Mutating an antibody Fv against a RelE/ParE family toxin

The target is a type II toxin-antitoxin system RelE/ParE family toxin from Flavobacteriales.

Target sequence: MIEGNNPSYDIIWDHSAKEDLRLIFEFNKSKFSNEFAQKINIEIYEVVGNIVFLKQWQKDEILGEPYRRIVVRHYKVIYRISDNKTIRILMVFDVRQDPSKYKLE

Starting Fv, numbered sequentially along each chain: VH: EVQLVESGGGLVQPGGSLRLSCAASGYTFTNYYINWVRQAPGKGLEWVGWINPGTGGTTYAADFKRRFTFSLDTSKSTAYLQMNSLRAEDTAVYYCAKLNSRRNELFYYFDVWGQGTLVTVSS VL: DIQMTQSPSSLSASVGDRVTITCSASQDISADLNWYQQKPGKAPKVLIYFAYLLRSGVPSRFSGSGSGTDFTLTISSLQPEDFATYYCQQTDDTPWTFGQGTKVEIK

A model of the two together, with the target as the first chain:
């Protein structure tokens, strides 16, 4: 069990996770509004920033070790801990979309 | 209130030297990069480089790497830009700017800017 | 170095008009693109970051779009206070670079 609550860690977003955020933004803008899409992306960003304060970094049940997950609304954020006190954000997945897309590259 | 205040601009001859100051207040100085950006009269913005006040680490745009040096006095929450071998094309308003990001490195922008200080390089 | 090219270099528009400014990068910068507003005699201020996120306190008539190499800033209904020069900036790779600027004049 990897213990969290380590505010000295840096959070770094992989390119694929940045692209996931852009696609989520465009979907929410198209379906709802620019204002709602802004709110959702900022909420995801803020929840991810709080990973360092969590008591436990939960394992993702589907992807298994070494992957961890946190949930914000209907989005699952997949991350892992790297050697140099770094948390890498690997994917932001909308759990309502096609499950076959739930994979890392 | 987060503030950055530049000072030290003025008239200098070609080949001369000048040191600019950027005094920061209202936030934890060592947590955020300080960037230098310049703007020649009537022209656009040009990034000079940054310094990390927490580590002292620096990055310079290539054109400035040999002539400009960043430094800090953390006890005064102040960053410095030492400019040497000045040329007429270095005439510009020089801004310091605070980077927004600390440890959640998704996006970067300059969230607070100083008012700028004018450097004129002329005979 | 990543070159940023803005278009147009200047424009004139009436209050209420929709204004569109474009910015092109010399290589893929994903969404690492900001838009700044600068009024005469003042430092720039950020309007849009990460291509599409609106800075707190910026009016909702401003919006950003694009990814990769082509980006757009839109002002949906131009107001008198929007007279300014607008700059895009990439933050994908150092040296960080700005577009040449677009001057917006109100008539």
């Amino acid at each position: 069990m990897i213990e969290g609550n380590n505010p000295s860690y840096d959070i770094i977003w992989d390119h694929s996770a940045k692209e996931d955020l852009r696609l989520i933004f465009e979907f929410n803008k198209s379906k709802f509004s620019n204002e709602f899409a802004q709110k959702i992306n900022i909420e995801i960003y803020e929840v991810v920033g709080n990973i360092v304060f969590l008591k436990q970094w939960q394992k993702d049940e589907i992807l298994g070790e070494p992957y961890r997950r946190i949930v914000v609304r209907h989005y699952k954020v997949i991350y892992r801990i790297s050697d140099n006190k770094t948390i890498r954000i690997l994917m932001v997945f909308d759990v309502r979309q096609d499950p076959s897309k739930y994979k890392l590259e | 209130e987060v503030q950055l205040v530049e000072s030290g601009g003025g008239l200098v001859q070609p080949g001369g030297s000048l040191r600019l100051s950027c005094a920061a207040s209202g936030y934890t100085f060592t947590n955020y990069y300080i960037n230098w950006v310049r703007q020649a009269p009537g022209k656009g913005l040009e990034w000079v480089g940054w310094i990390n006040p927490g580590t002292g680490g620096t990055t310079y745009a290539a054109d400035f790497k040999r002539r400009f040096t960043f430094s800090l006095d953390t006890s005064k929450s102040t960053a410095y830009l030492q400019m040497n071998s000045l040329r007429a094309e270095d005439t510009a308003v020089y801004y310091c700017a605070k980077l927004n990001s600390r440890r959640n490195e998704l996006f970067y922008y300059f969230d607070v800017w100083g008012q700028g200080t004018l450097v004129t390089v002329s005979s | 170095d990543i070159q940023m090219t803005q278009s147009p270099s200047s424009l004139s528009a009436s209050v209420g008009d929709r204004v569109t400014i474009t910015c092109s990068a010399s290589q893929d910068i994903s969404a690492d693109l900001n838009w700044y507003q600068q009024k005469p005699g003042k430092a720039p201020k950020v309007l849009i970051y990460f291509a599409y996120l609106l800075r707190s306190g910026v009016p909702s008539r401003f919006s950003g779009s694009g990814s990769g190499t082509d980006f757009t800033l839109t002002i949906s209904s131009l107001q008198p206070e929007d007279f300014a020069t607008y700059y895009c900036q990439q933050t994908d790779d150092t040296p960080w670079t700005f577009g040449q600027g677009t001057k917006v004049e109100i008539k």

Every structure and outcome here comes from a prediction, not a laboratory measurement.

The first design, VH N104T with VH E105K, is a predicted improvement on the starting Fv. In CDR-H3, Glu105 sits close to the like charge of target Asp10, whereas Lys105 forms a salt bridge with it. Thr104 stays against target Tyr45 but gives up the hydrogen bonds Asn104 makes there. Relieving the repulsion plausibly helps, though the mutations are not tested separately. This design becomes the reference, the one that later mutations build on.

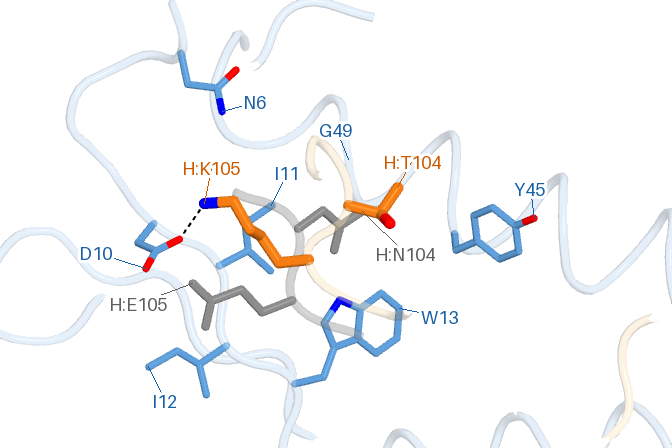
VH N104T and E105K near target Asp10, Trp13 and Tyr45, with old side chains gray, new ones orange and target residues blue. Each close-up shows one of several predicted models, with close polar atoms joined by dashes; some don't hold up in repeat predictions, and the text doesn't count them.

For VL A31S, the predicted call is better. In CDR-L1, Ala31 has no steady contact with the target, and Ser31 only grazes target Arg22, too little to explain the gain. Ser31 joins the reference.

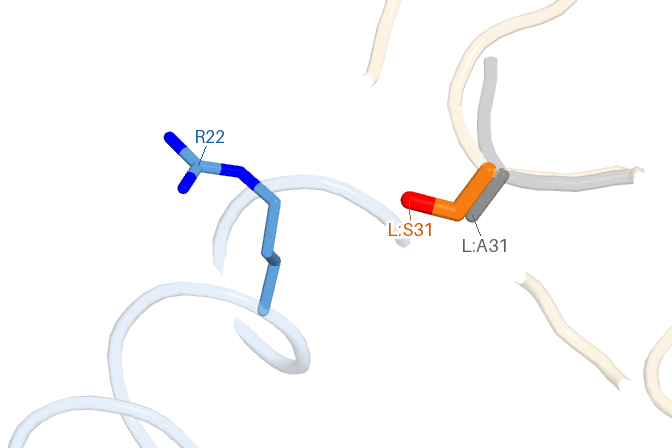
VL A31S beside target Arg22.

When VH S101G and VL L54R enter the reference, predicted binding holds steady. VH position 101 brushes target Tyr45 either way. In CDR-L2, Arg54 keeps the backbone hydrogen bond to target Gln38 and adds a salt bridge to target Glu35. Exposed salt bridges often repay little more than the cost of displacing water, which may apply here. Neither mutation is kept.

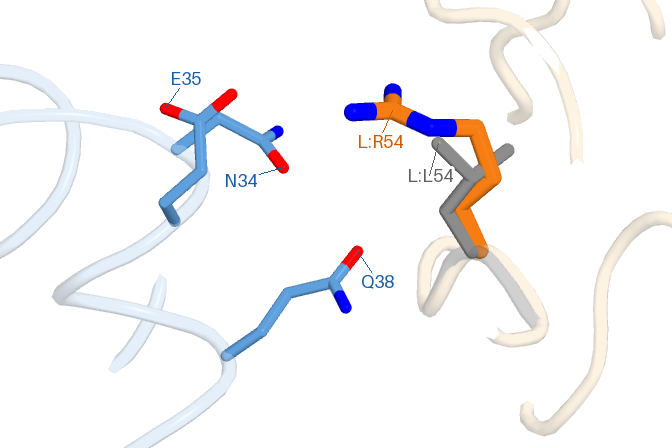
VL L54R near target Glu35 and Gln38.

VH T104D with VH L106F is predicted to be a large regression. Asp104 loses the threonine's contact with target Tyr45 and only skims target Ile11 and Gly49. Leu106 nestles among target Trp13, Lys18 and Tyr45, while Phe106 keeps the aromatic partners but loses the lysine. A charge beside nonpolar surface or an ill-fitting ring could be responsible. The reference stands.

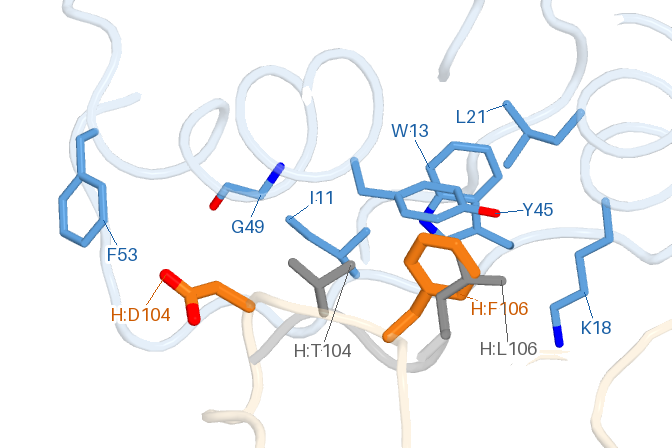
VH T104D and L106F among target Ile11, Trp13, Lys18, Tyr45 and Gly49.

The computed call on VH F107P is worse. Proline still lies against target Tyr45, but the pose shifts. Although new contacts form, VH Thr104 leaves that tyrosine, VH Lys105 loses its salt bridge and VH Leu106 parts from target Lys18. Proline's constrained backbone probably reshapes CDR-H3, and Phe107 stays.

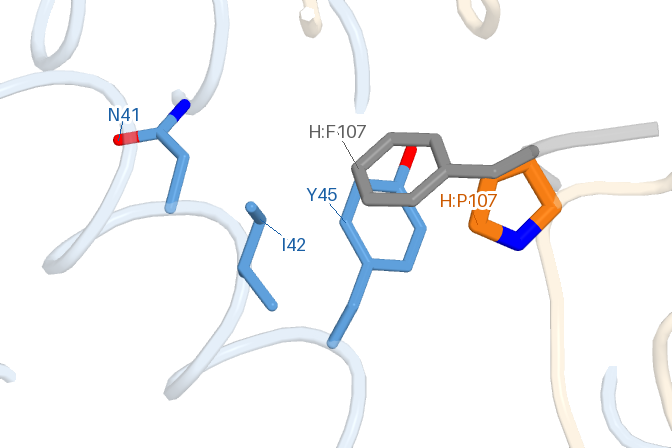
VH F107P near target Asn41, Ile42 and Tyr45.

With VH N100L introduced, modelled binding is about the same. Neither residue makes steady contact with the target, despite belonging to CDR-H3. A new hydrogen bond from VL Tyr52 to the backbone of target Leu21 brings no evident benefit, and the mutation is dropped.

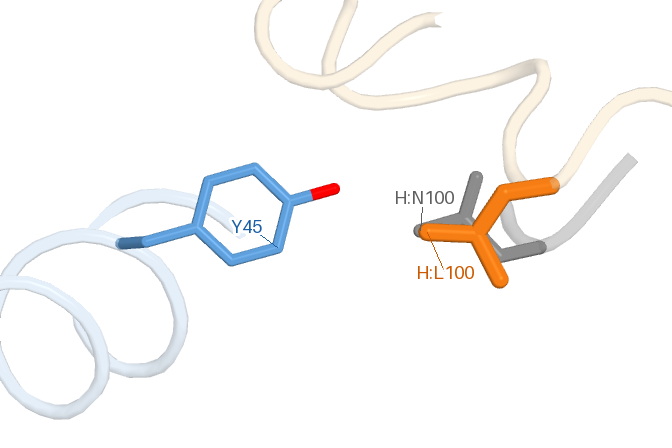
VH N100L with target Tyr45.

VH Y33L with VH K105Y gives no predicted change from the reference. Position 33, in CDR-H1, has no stable target contact before or after. Tyr105 trades the salt bridge for packing against target Asp10, Ile11 and Gly49. This suggests that a positive charge is optional here if a neutral side chain covers enough surface. Neither mutation carries forward.

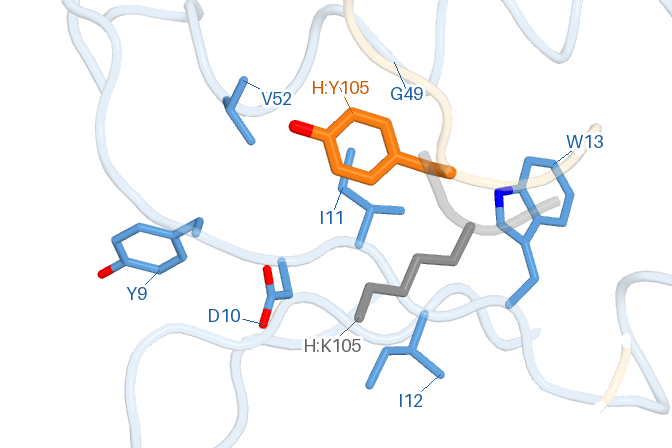
VH K105Y near target Asp10, Ile11 and Gly49.

For VH L106F with VL Y52F, the prediction is much worse. Phe106 again loses target Lys18. Phe52 still rests against target Arg22 and Phe25, but lacks the hydroxyl of Tyr52, and the hydrogen bonds to target Asn41 and the Arg22 backbone disappear. The VH Lys105 salt bridge goes too. Either mutation could account for the drop, and both are discarded.

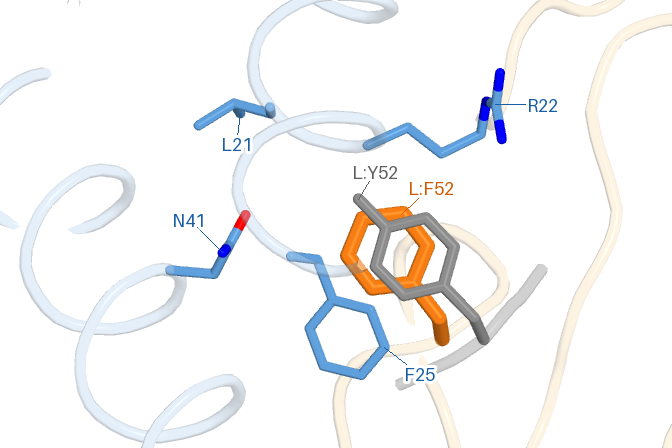
VL Y52F among target Leu21, Arg22, Phe25 and Asn41.

When VH R102V is introduced, predicted binding stays level. Arg102 has no lasting target contact, and Val102 just reaches target Asp10. Its neighbors Arg103 and Lys105 gain packing with target Ile11 and Ile12, respectively, but position 102 itself seems to contribute little. The reference keeps arginine.

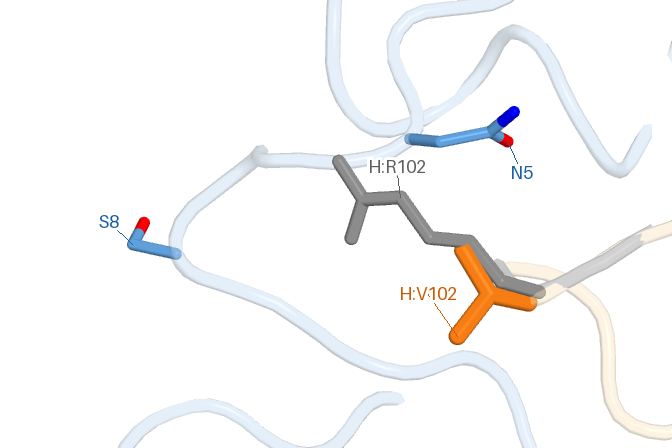
VH R102V near target Asn5 and Ser8.

VH T104N with VH F107Y is a predicted improvement on the reference. Threonine simply leans on target Tyr45, whereas the restored asparagine hydrogen-bonds to target Trp13 and Tyr45 and also meets Gly49. Its amide can both donate and accept hydrogen bonds, which appears to suit this site. Tyr107 lies against target Tyr45 as phenylalanine does, and VH Arg103 now engages target Ser8 and Asp10. The credit cannot be divided, and both mutations enter the reference.

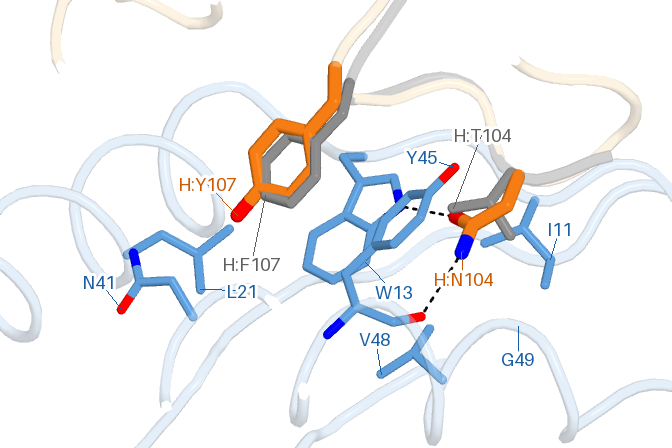
VH T104N and F107Y near target Trp13, Tyr45 and Gly49.

For VL D28E, the computed call is no difference. Asp28 in CDR-L1 hydrogen-bonds to target His15, while the longer glutamate makes only glancing contact. VL Asp92 picks up a hydrogen bond to the same histidine, perhaps compensating. Asp28 remains.

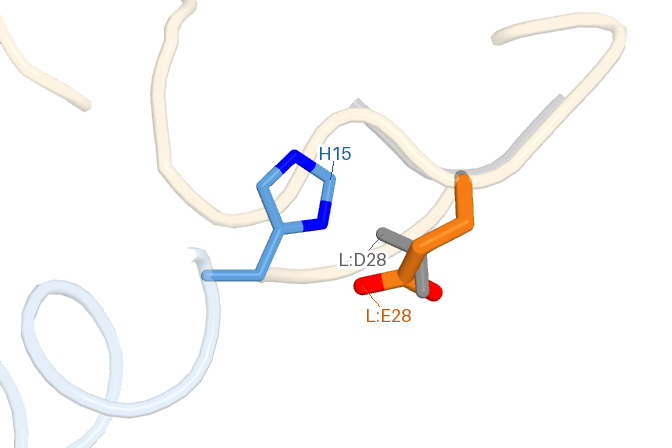
VL D28E beside target His15.

When VH S101M and VH L106E are introduced, predicted binding declines sharply. Met101 loses the hydrogen bond that Ser101 makes to target Tyr45 in this reference. Glu106 abandons target Trp13, Lys18 and Tyr45 for Ile12. The pose shifts, and VH Arg103 lets go of target Ser8 and Ile11. A carboxylate probably suits leucine's largely nonpolar site poorly, even with a lysine nearby. The reference is unchanged.

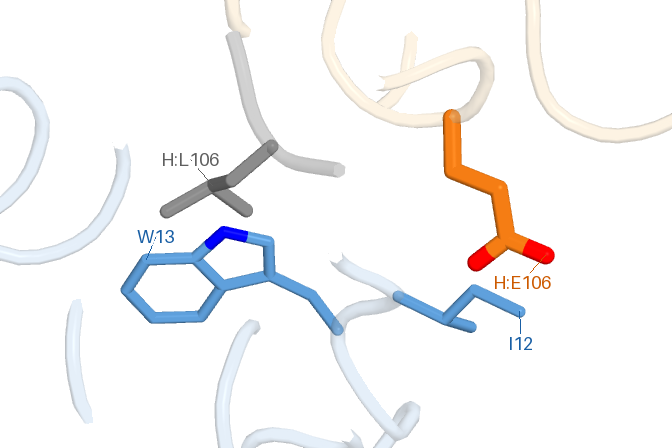
VH L106E near target Ile12 and Trp13, with the old binder laid onto the new pose.

VH K105E with VL D32F is a large predicted regression. In the reference, VH Lys105 forms a salt bridge with target Asp10, and VL Asp32 forms one with target Lys18. The mutated Fv cannot be placed with confidence, so its contacts are unknown. Removing both charge pairs while returning an acid to position 105 is a likely cause. Neither mutation is kept.

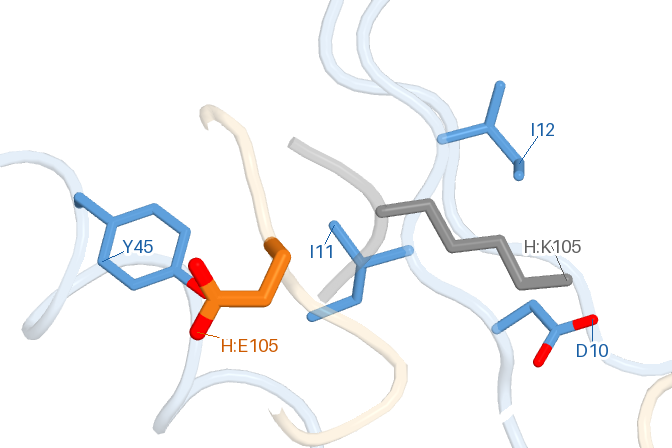
VH K105E with target Asp10, Ile11, Ile12 and Tyr45.

The predicted call on VH S101N with VH L106H is far worse. Asn101 only brushes target Tyr45, without serine's hydrogen bond. His106 touches target Ile12, Trp13 and Lys18 but loses Tyr45, and VH Arg103 and Asn104 each lose hydrogen bonding. Like the other replacements at 106, histidine keeps only part of leucine's contacts at best, suggesting that shape matters alongside hydrophobicity. The reference stands.

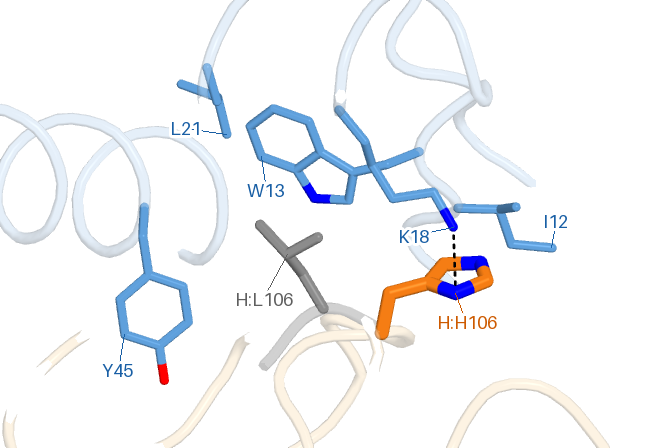
VH L106H among target Ile12, Trp13, Lys18 and Tyr45.

With VL L54F introduced, modelled binding holds steady. Phe54 adds packing against target Asn34 and Gln38 and preserves the backbone hydrogen bond to Gln38. Leucine, arginine and phenylalanine all make that bond, which may explain why the side chain matters so little. Leu54 stays.

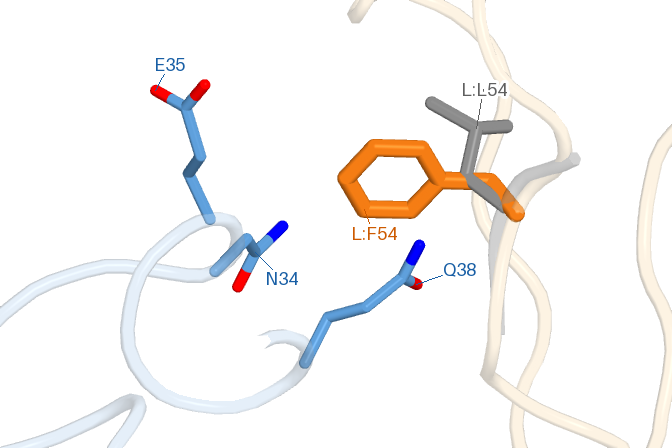
VL L54F near target Asn34, Glu35 and Gln38.

The best design overall carries VH E105K, VH F107Y and VL A31S, with VH position 104 back at asparagine. It is predicted to bind far better than the starting Fv, and its modelled interface is confident.

Final sequence: VH: EVQLVESGGGLVQPGGSLRLSCAASGYTFTNYYINWVRQAPGKGLEWVGWINPGTGGTTYAADFKRRFTFSLDTSKSTAYLQMNSLRAEDTAVYYCAKLNSRRNKLYYYFDVWGQGTLVTVSS VL: DIQMTQSPSSLSASVGDRVTITCSASQDISSDLNWYQQKPGKAPKVLIYFAYLLRSGVPSRFSGSGSGTDFTLTISSLQPEDFATYYCQQTDDTPWTFGQGTKVEIK

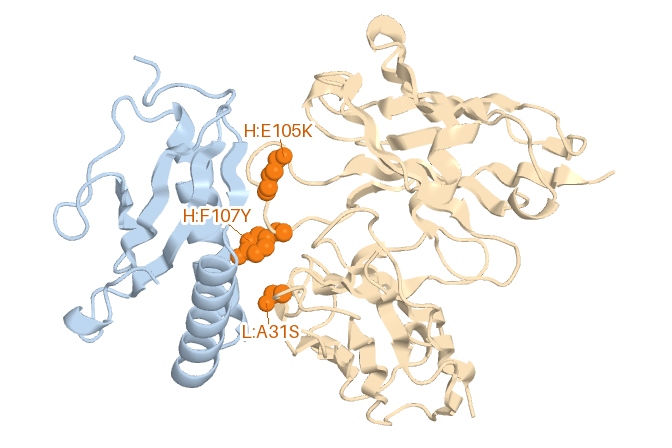
The final complex, with the target pale blue, the Fv pale orange and side chains that differ from the start as orange spheres.

Against this target, the predictions favor an interface carried by VH positions 103 to 107. Arg103 and Lys105 meet target Asp10 with positive charge and pair their backbones with the target strand at Ile11, although neutral tyrosine also appears acceptable at 105. Position 104 suits a hydrogen-bonding amide, 106 an aliphatic leucine among target Trp13, Lys18 and Tyr45, and 107 an aromatic ring against that tyrosine. On VL, the predictions favor serine at 31 and support keeping acidic Asp32 opposite target Lys18 and hydroxyl-bearing Tyr52 by target Arg22, Phe25 and Asn41.

VH positions 33, 100 and 102 and VL positions 28 and 54 appear tolerant, with little to gain from the substitutions tried. The predictions disfavor proline at VH 107, acids at VH 104 to 106, and rings in place of VH Leu106. Only the proline is tested alone, so the other warnings rest on paired mutations.